Client: What are we working with, and how does the starting design sit?

Consultant: The target is a Rieske (2Fe-2S) protein from the TACK group, possibly a single domain of it.

Target sequence: MSDSEGYIPLIDEEELEEGKMKAIRVEGKPVLFIKQNGKIYVIDDRCPHMGCKFSGGSLDGNAIICPCHEWRFSLESGEYEEDSNYVLITYPFKVVGGKIWIKLEEDF

The starting design, an 83-residue minibinder: NEVFAALRRALDAGVEFEARRSSSGLSLRFSIGDARFKIFRERGRILVDYASERMRFPGRMRFIVHDPALRRRLLRRLEEAAQ

Predicted starting complex, target first:
């Protein structure tokens, strides 16, 4: 299932449409795929503030907005708008053979 | 930031970090009571993961260390652990 570097294939690139998000549970972890302005982002679906799911929120330009407290995070830098010390948890990924592969982090 | 304040106090007190190596790289870990910390580097940034049993959800907070003094102290510990 995984390649020699620990990447696993999850979804077809074509499943992820511009301006849309797709949530997948992977090994019990909630992973969120985002396509915005032609770029793919892969993050933990849980907002680092209170654990609400980003997949229930919205996208606005280069920002993703948590639905519970409307915290805005830059997709590009990962940083929370109001305090740049907070950052999204992102996953390394690659597109190979028309599929998006990700590398999960070790448990905390 | 209370997480950074706790981290600074741990550094001042000389708390021993547990160094762990994995496919994701080197991390430093320690606990204070029910709070757990993981410190690591990623693409030139120093990151701190934090979780506590008092958090009401399964997950962690992640912070970038922007403060130059704290960043330098943590980098020194990471470099020492890498030797």
């Amino acid at each position: 299932m995984s390649d020699s570097e620990g990447y696993i294939p999850l979804i077809d690139e074509e499943e992820l449409e511009e301006g849309k998000m797709k949530a997948i549970r992977v090994e019990g972890k909630p992973v969120l795929f985002i396509k915005q302005n032609g770029k793919i982002y892969v993050i933990d679906d849980r907002c680092p503030h209170m654990g609400c799911k980003f997949s229930g929120g919205s996208l606005d330009g280069n920002a993703i907005i948590c639905p519970c407290h409307e915290w805005r995070f830059s997709l590009e830098s990962g940083e929370y708008e109001e305090d740049s010390n907070y950052v999204l948890i992102t996953y390394p990924f690659k597109v190979v053979g028309g599929k998006i592969w990700i590398k999960l982090e070790e448990d905390f | 930031n209370e997480v950074f304040a706790a981290l600074r106090r741990a550094l001042d007190a000389g708390v021993e970090f547990e160094a762990r190596r994995s496919s994701s790289g080197l991390s430093l870990r320690f606990s204070i009571g029910d709070a757990r910390f993981k410190i690591f580097r990623e693409r030139g940034r120093i990151l701190v993961d934090y979780a506590s049993e008092r958090m009401r959800f399964p997950g962690r907070m992640r912070f970038i260390v922007h403060d130059p003094a704290l960043r330098r102290r943590l980098l020194r510990r990471l470099e020492e652990a890498a030797q």

All structures and binding effects here are computed, not measured. The binder's fifth strand makes backbone hydrogen bonds from Arg62 and Ile64 to target Val87 and Asn85. In the preceding loop, binder Phe57 lies against target Met50 and Gly51. Several binder side chains surround target Phe108, while binder Arg60 and Arg62 form salt bridges with target Glu105.

Client: What happens with Glu42→Leu and Ile64→Asn in the binder?

Consultant: That design ranks far worse. Leu42 removes a negative charge near target Glu105 but makes no lasting contact. Asn64 loses isoleucine's packing on target Glu79 and Val87 and its backbone bond to Asn85, and the binder shifts position. A polar side chain may anchor this strand poorly.

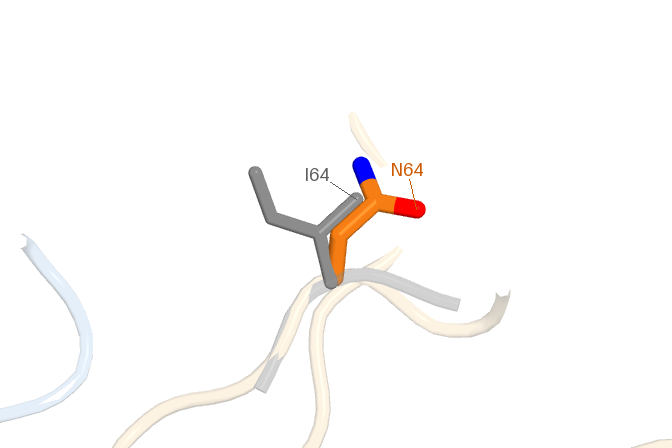
Ile64→Asn, with the old binder overlaid on the new pose and no target residue near enough to draw; close-ups show old side chains gray, new ones orange and target residues blue. The close-ups each come from a single predicted structure, whose polar contacts are dashed; some don't hold up in repeat predictions, and the text doesn't count them.

Client: How about Ser24→Asp with Arg60→Pro?

Consultant: It is predicted to bind better and becomes the current lead. Ser24 only grazed the target, whereas Asp24 hydrogen-bonds to the backbone of target Glu106. Pro60 gives up arginine's contacts with target Ile89 and Glu105 but stays on Phe108. Binder Arg56, Gly59 and Met61 gain contacts, so proline may be shaping the loop favorably.

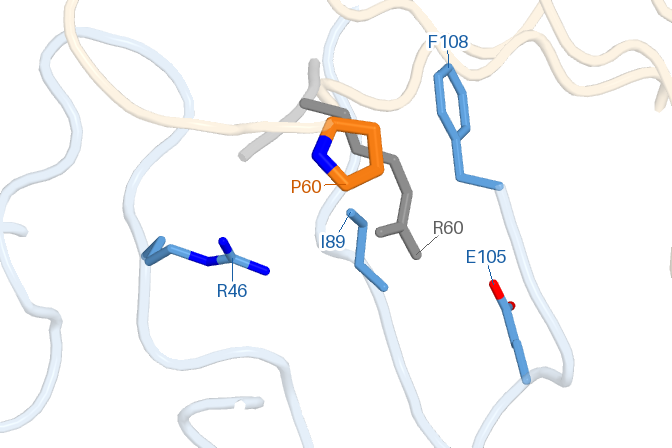
Arg60→Pro with target Arg46, Ile89, Glu105 and Phe108.

Client: And Phe37→Met with Gly59→Ser?

Consultant: The pair is predicted to be very harmful. Binder position 37 just brushes target Phe108 either way. Ser59 rests on target Arg46 but loses glycine's backbone hydrogen bond to it, and neighboring contacts with target Pro48, Met50 and Tyr86 go too. The loop may need a backbone shape that glycine adopts more easily.

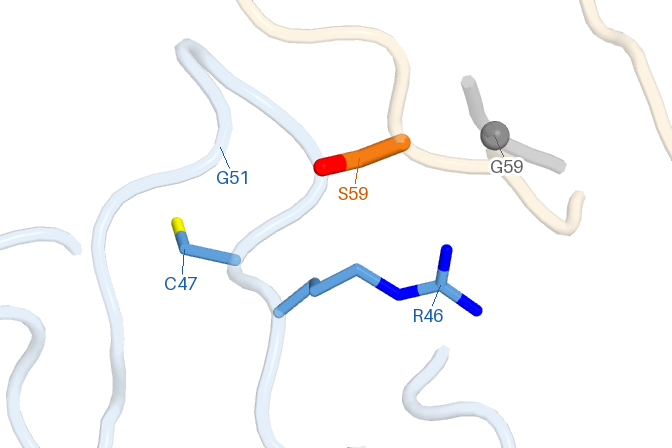
Gly59→Ser with target Arg46, Cys47 and Gly51.

Client: What about Asp49→Arg and Ile64→Tyr?

Consultant: This design is far less likely to bind, by the model, which cannot place it reliably. Binder Asp49 lay on target Phe108 near Glu105, so a positive charge looks reasonable there. However, tyrosine may be too bulky where Ile64 met target Glu79 and Val87. Either edit could be responsible.

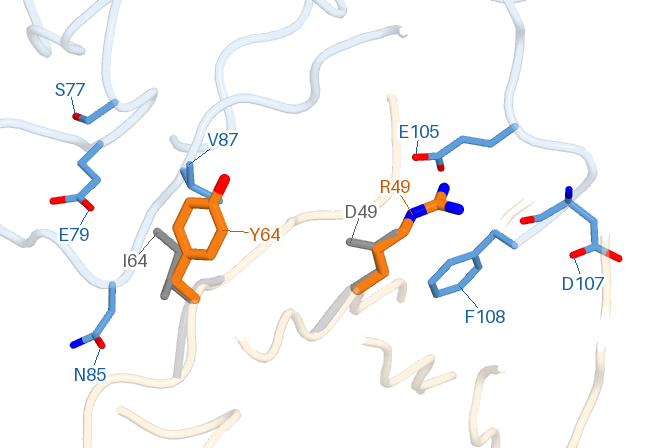
Asp49→Arg and Ile64→Tyr overlaid on the earlier pose, with target Ser77, Glu79, Asn85, Val87, Glu105, Asp107 and Phe108.

Client: How do Ser22→Asp and Arg36→Phe fare?

Consultant: They underperform badly in silico. Asp22 sits closer against target Glu106 than serine did, and Phe36 takes over arginine's contact with target Phe108. Binder Arg56 also leaves target Met50. Adding a negative charge and removing a positive one plausibly suits the target's acidic tail poorly.

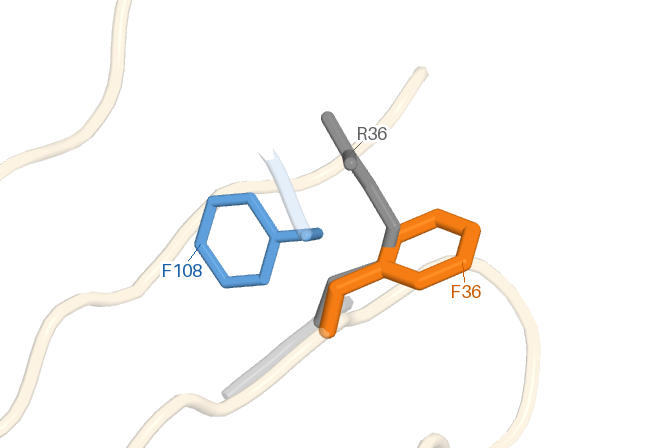
Arg36→Phe with target Phe108.

Client: What do Arg20→His and His66→Lys do?

Consultant: They are predicted to be harmless, with no clear gain. Arg20 skimmed target Asp107, while His20 hydrogen-bonds to Glu106. Lys66 keeps a hydrogen bond to target Ser84 and adds a salt bridge with Glu79, but loses histidine's contacts with Asn85 and the Ser84 backbone. These trades may cancel, and the current lead stays.

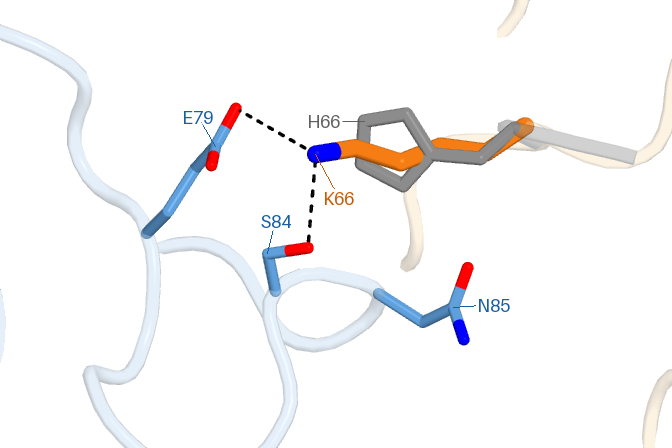
His66→Lys with target Glu79, Ser84 and Asn85.

Client: Suppose we make Pro60→Arg and Phe63→Tyr?

Consultant: The design ranks worse. Arg60 regains target Ile89 and the Glu105 salt bridge, while the backbone bond to target Arg46 moves from binder Gly59 to Pro58. Tyr63 lies on target Asn85 and Tyr86 as phenylalanine did. This fits loop shape mattering more than that salt bridge, though the added hydroxyl could also carry a cost.

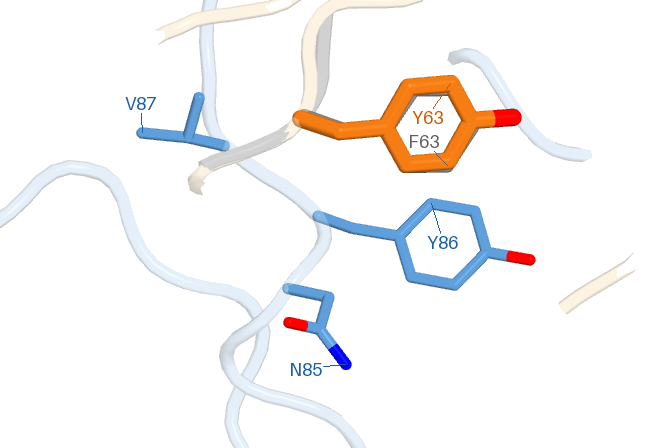
Phe63→Tyr with target Asn85, Tyr86 and Val87.

Client: And Glu42→Arg with Phe57→Tyr?

Consultant: This outperforms the current lead in silico and replaces it. Glu42 had no stable contact, but Arg42 forms a salt bridge with target Glu105. Tyr57 keeps the ring's packing on target Pro48, Met50 and Gly51 and extends it to Arg46. Better charge pairing and broader packing could both contribute.

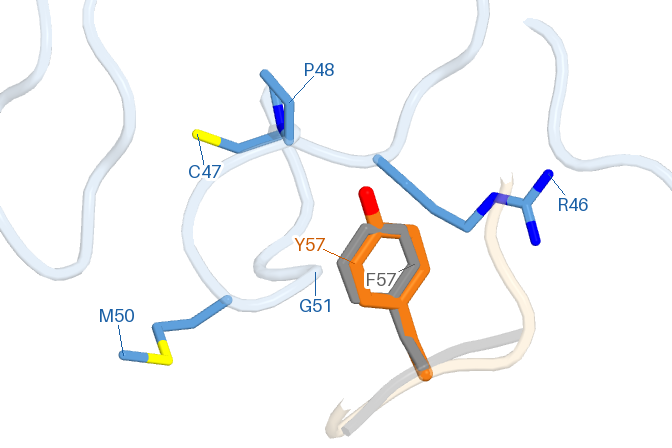
Phe57→Tyr with target Arg46, Cys47, Pro48, Met50 and Gly51.

Client: What comes of Tyr57→Gln and Pro58→Ser?

Consultant: Predicted binding is much worse. Gln57 only grazes target Arg46 and Gly51, where tyrosine covered the loop. Ser58 brushes more of that loop than proline did, without settling on it, and binder Arg56 loses target Met50. The patch probably wants a broad ring, perhaps held steady by the neighboring proline.

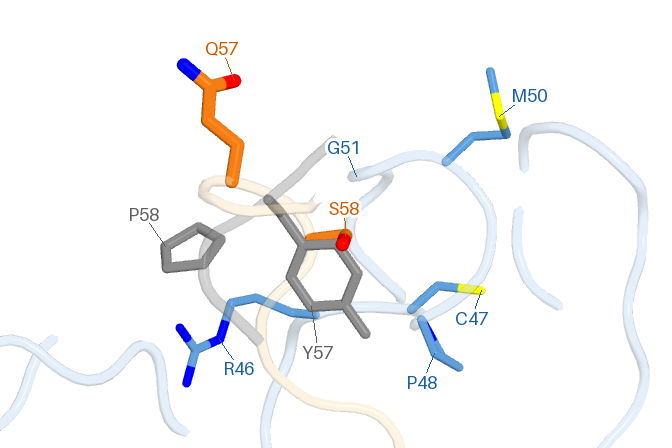
Tyr57→Gln and Pro58→Ser with target Arg46, Cys47, Pro48, Met50 and Gly51.

Client: How about Arg56→Pro and Ile64→Val?

Consultant: These are predicted to be helpful, and the design becomes the current lead. Pro56 rests on target Met50 as arginine did, and may stiffen the loop. Val64 stops packing on target Glu79, keeps Val87, and adds packing and another hydrogen bond with Asn85. Binder His66 now hydrogen-bonds to Glu79. Valine suits strands, and its smaller size may allow a closer fit.

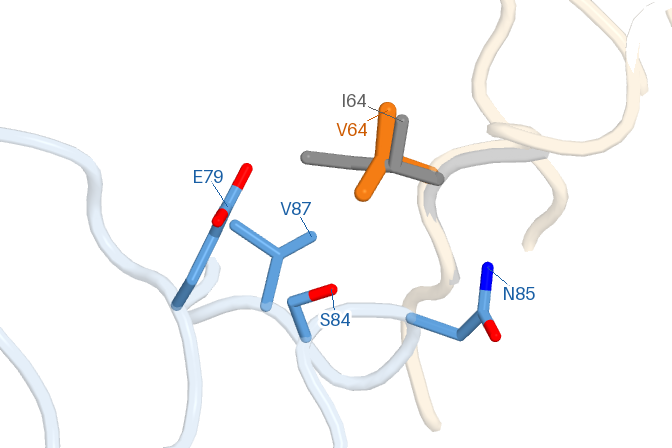
Ile64→Val with target Glu79, Ser84, Asn85 and Val87.

Client: What about Pro56→Ile with Arg62→Tyr?

Consultant: It ranks much worse, with no dependable binding position. Besides Pro56's contact with target Met50, the edits put several roles of Arg62 at risk: backbone pairing with target Val87, packing on Val87 and Ile89, and the Glu105 salt bridge. Tyrosine cannot supply that charge.

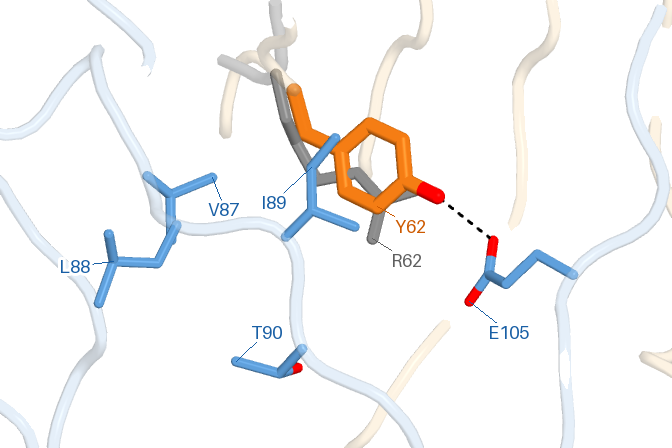
Arg62→Tyr with target Val87, Leu88, Ile89, Thr90 and Glu105.

Client: And Ser27→Thr with Pro60→Asp?

Consultant: The model makes this one much less likely to bind. Neither residue at binder position 27 holds a target contact, and Asp60 touches target Phe108 as proline did. The contacts don't explain the drop, though aspartate removes proline's rigidity and brings negative charge toward the acidic tail.

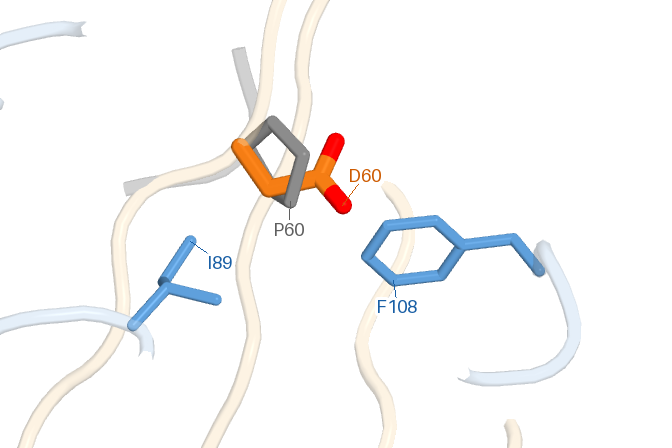
Pro60→Asp with target Ile89 and Phe108.

Client: What is the effect of Ser23→Gln and Tyr50→Phe?

Consultant: The ranking is essentially unchanged, so the current lead stays. Gln23 loses serine's faint contact with target Lys103, and binder position 50 skims target Phe108 with either ring. Both seem peripheral, although binder Val64 drops one hydrogen bond to target Asn85.

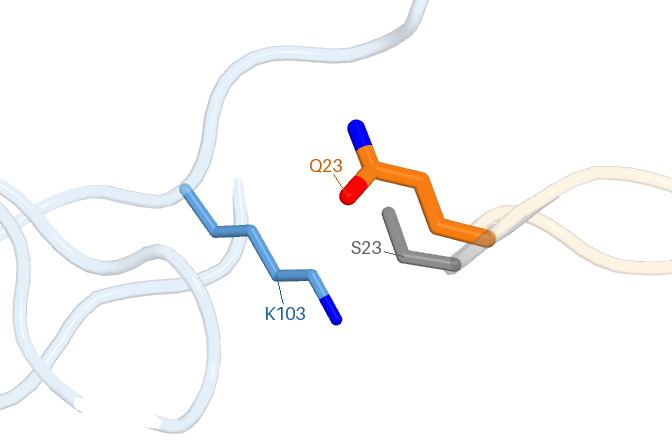
Ser23→Gln with target Lys103.

Client: How do Ala51→Met and Met61→Trp compare?

Consultant: They underperform in silico. Binder Met51 keeps alanine's contact with target Phe108. Trp61 still packs on target Pro48 and Tyr86 and adds a hydrogen bond to the Pro48 backbone. However, binder Tyr57 loses its own bond to that backbone, and Pro56 leaves target Met50. The extra bulk may disturb the loop.

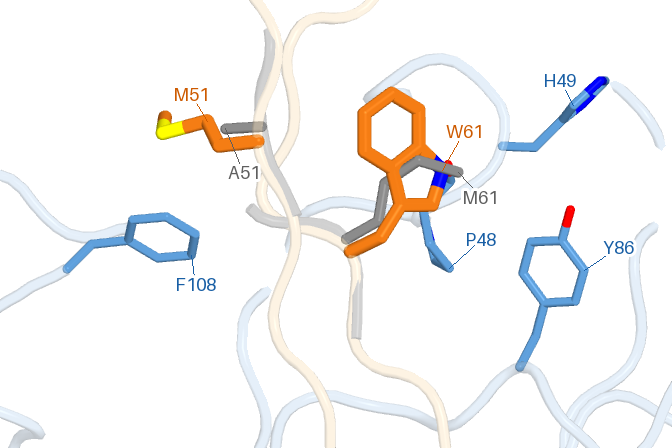
Met61→Trp and Ala51→Met with target Pro48, His49, Tyr86 and Phe108.

Client: And Ala51→Trp with His66→Thr?

Consultant: That pair is predicted to be harmful. Binder Trp51 touches target Phe108 as alanine did, but binder Lys38, Asp49 and Pro60 lose it, suggesting crowding. Thr66 hydrogen-bonds to target Asn85 and seems too short to keep histidine's bonds to Glu79 and Ser84.

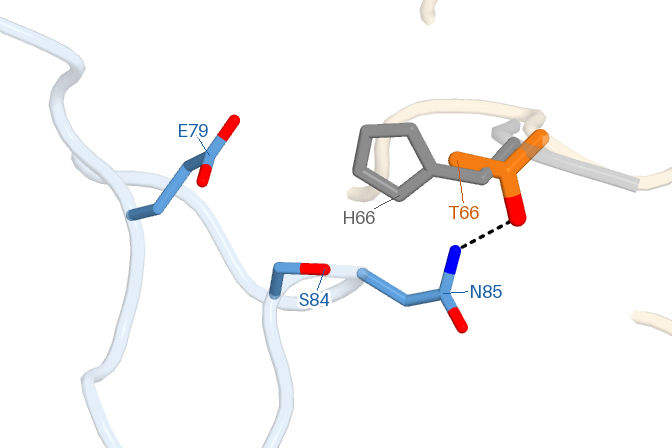
His66→Thr with target Glu79, Ser84 and Asn85.

Client: What happens with Ser23→Met and Lys38→Asn?

Consultant: Predicted binding is about the same, and neither edit is kept. Met23 trades a glancing contact with target Lys103 for packing on Glu5. Asn38 lies against target Phe108 as lysine did, while other contacts there reshuffle. Both positions appear fairly tolerant.

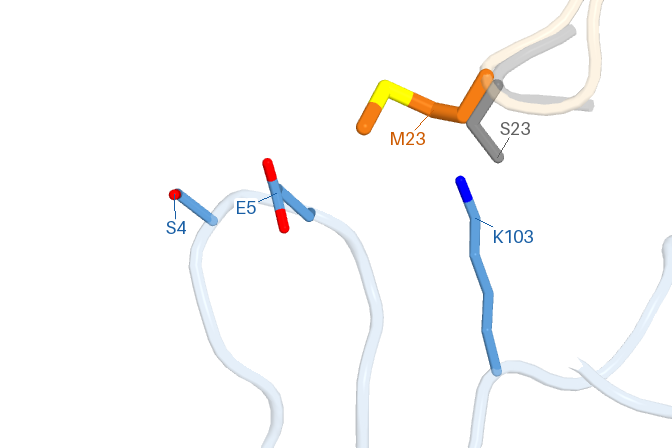
Ser23→Met with target Ser4, Glu5 and Lys103.

Client: How about Met61→Arg and Arg62→Asn?

Consultant: The design is predicted to bind far worse, and its placement is uncertain. Arg61 puts a charge where methionine packed on target Pro48 and Tyr86. Asn62 lacks the length and charge with which arginine reached target Ile89 and Glu105. Either could undermine the strand.

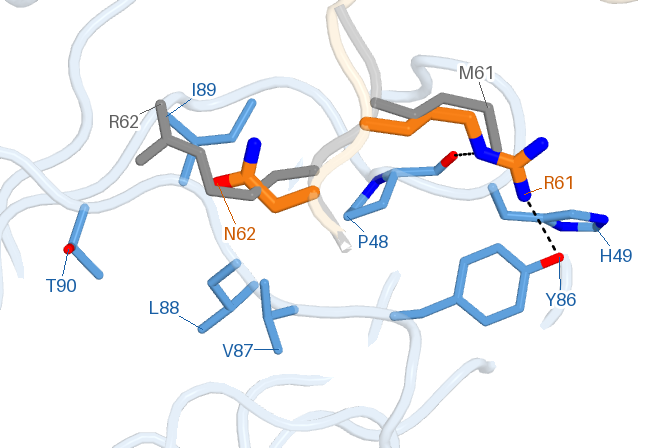
Arg62→Asn and Met61→Arg with target Pro48, His49, Tyr86, Val87, Leu88, Ile89 and Thr90.

Client: And Phe37→Trp with Arg62→Val?

Consultant: This ranks far worse, again without a trustworthy pose. Binder Phe37 hardly touched target Phe108, so tryptophan might instead disturb the binder's own fold. Val62 suits a strand but cannot form arginine's salt bridge with target Glu105. Every Arg62 replacement gives this result, which points to that residue, although each comes with another edit.

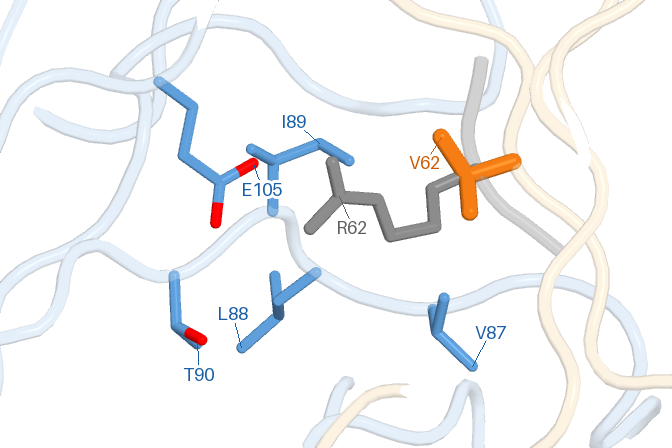
Arg62→Val with target Val87, Leu88, Ile89, Thr90 and Glu105.

Client: Which design is best overall?

Consultant: The one carrying Ser24→Asp, Glu42→Arg, Arg56→Pro, Phe57→Tyr, Arg60→Pro and Ile64→Val. It ranks far better than the start, and its predicted interface is confident.

Its sequence: NEVFAALRRALDAGVEFEARRSSDGLSLRFSIGDARFKIFRRRGRILVDYASERMPYPGPMRFVVHDPALRRRLLRRLEEAAQ

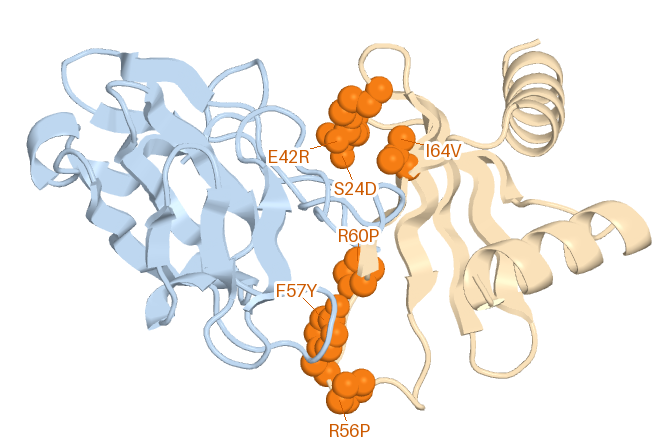
The whole final complex, with the target pale blue, the binder pale orange and side chains that differ from the start as orange spheres.

Client: So what does this target want from a binder?

Consultant: Since edits come in pairs, each position's role is an inference. The predictions favor a strand paired with target Asn85 and Val87, carrying methionine at binder position 61, arginine at 62, phenylalanine at 63 and a compact, nonpolar valine at 64. Just beyond it, histidine or possibly lysine at 66 reaches target Glu79 and Ser84.

Against the target loop from Arg46 to Gly51, they favor an aromatic ring at binder position 57, with glycine at 59 and prolines at 56, 58 and 60. Along the target's tail, they favor binder Arg42 joining Arg62 at Glu105, binder Asp24 bonding to the Glu106 backbone, and a small residue at binder position 51 beside Phe108.

They weigh against replacing binder Arg62, putting asparagine or tyrosine at 64, adding bulk at 51 or 61, and placing aspartate at 22 or 60.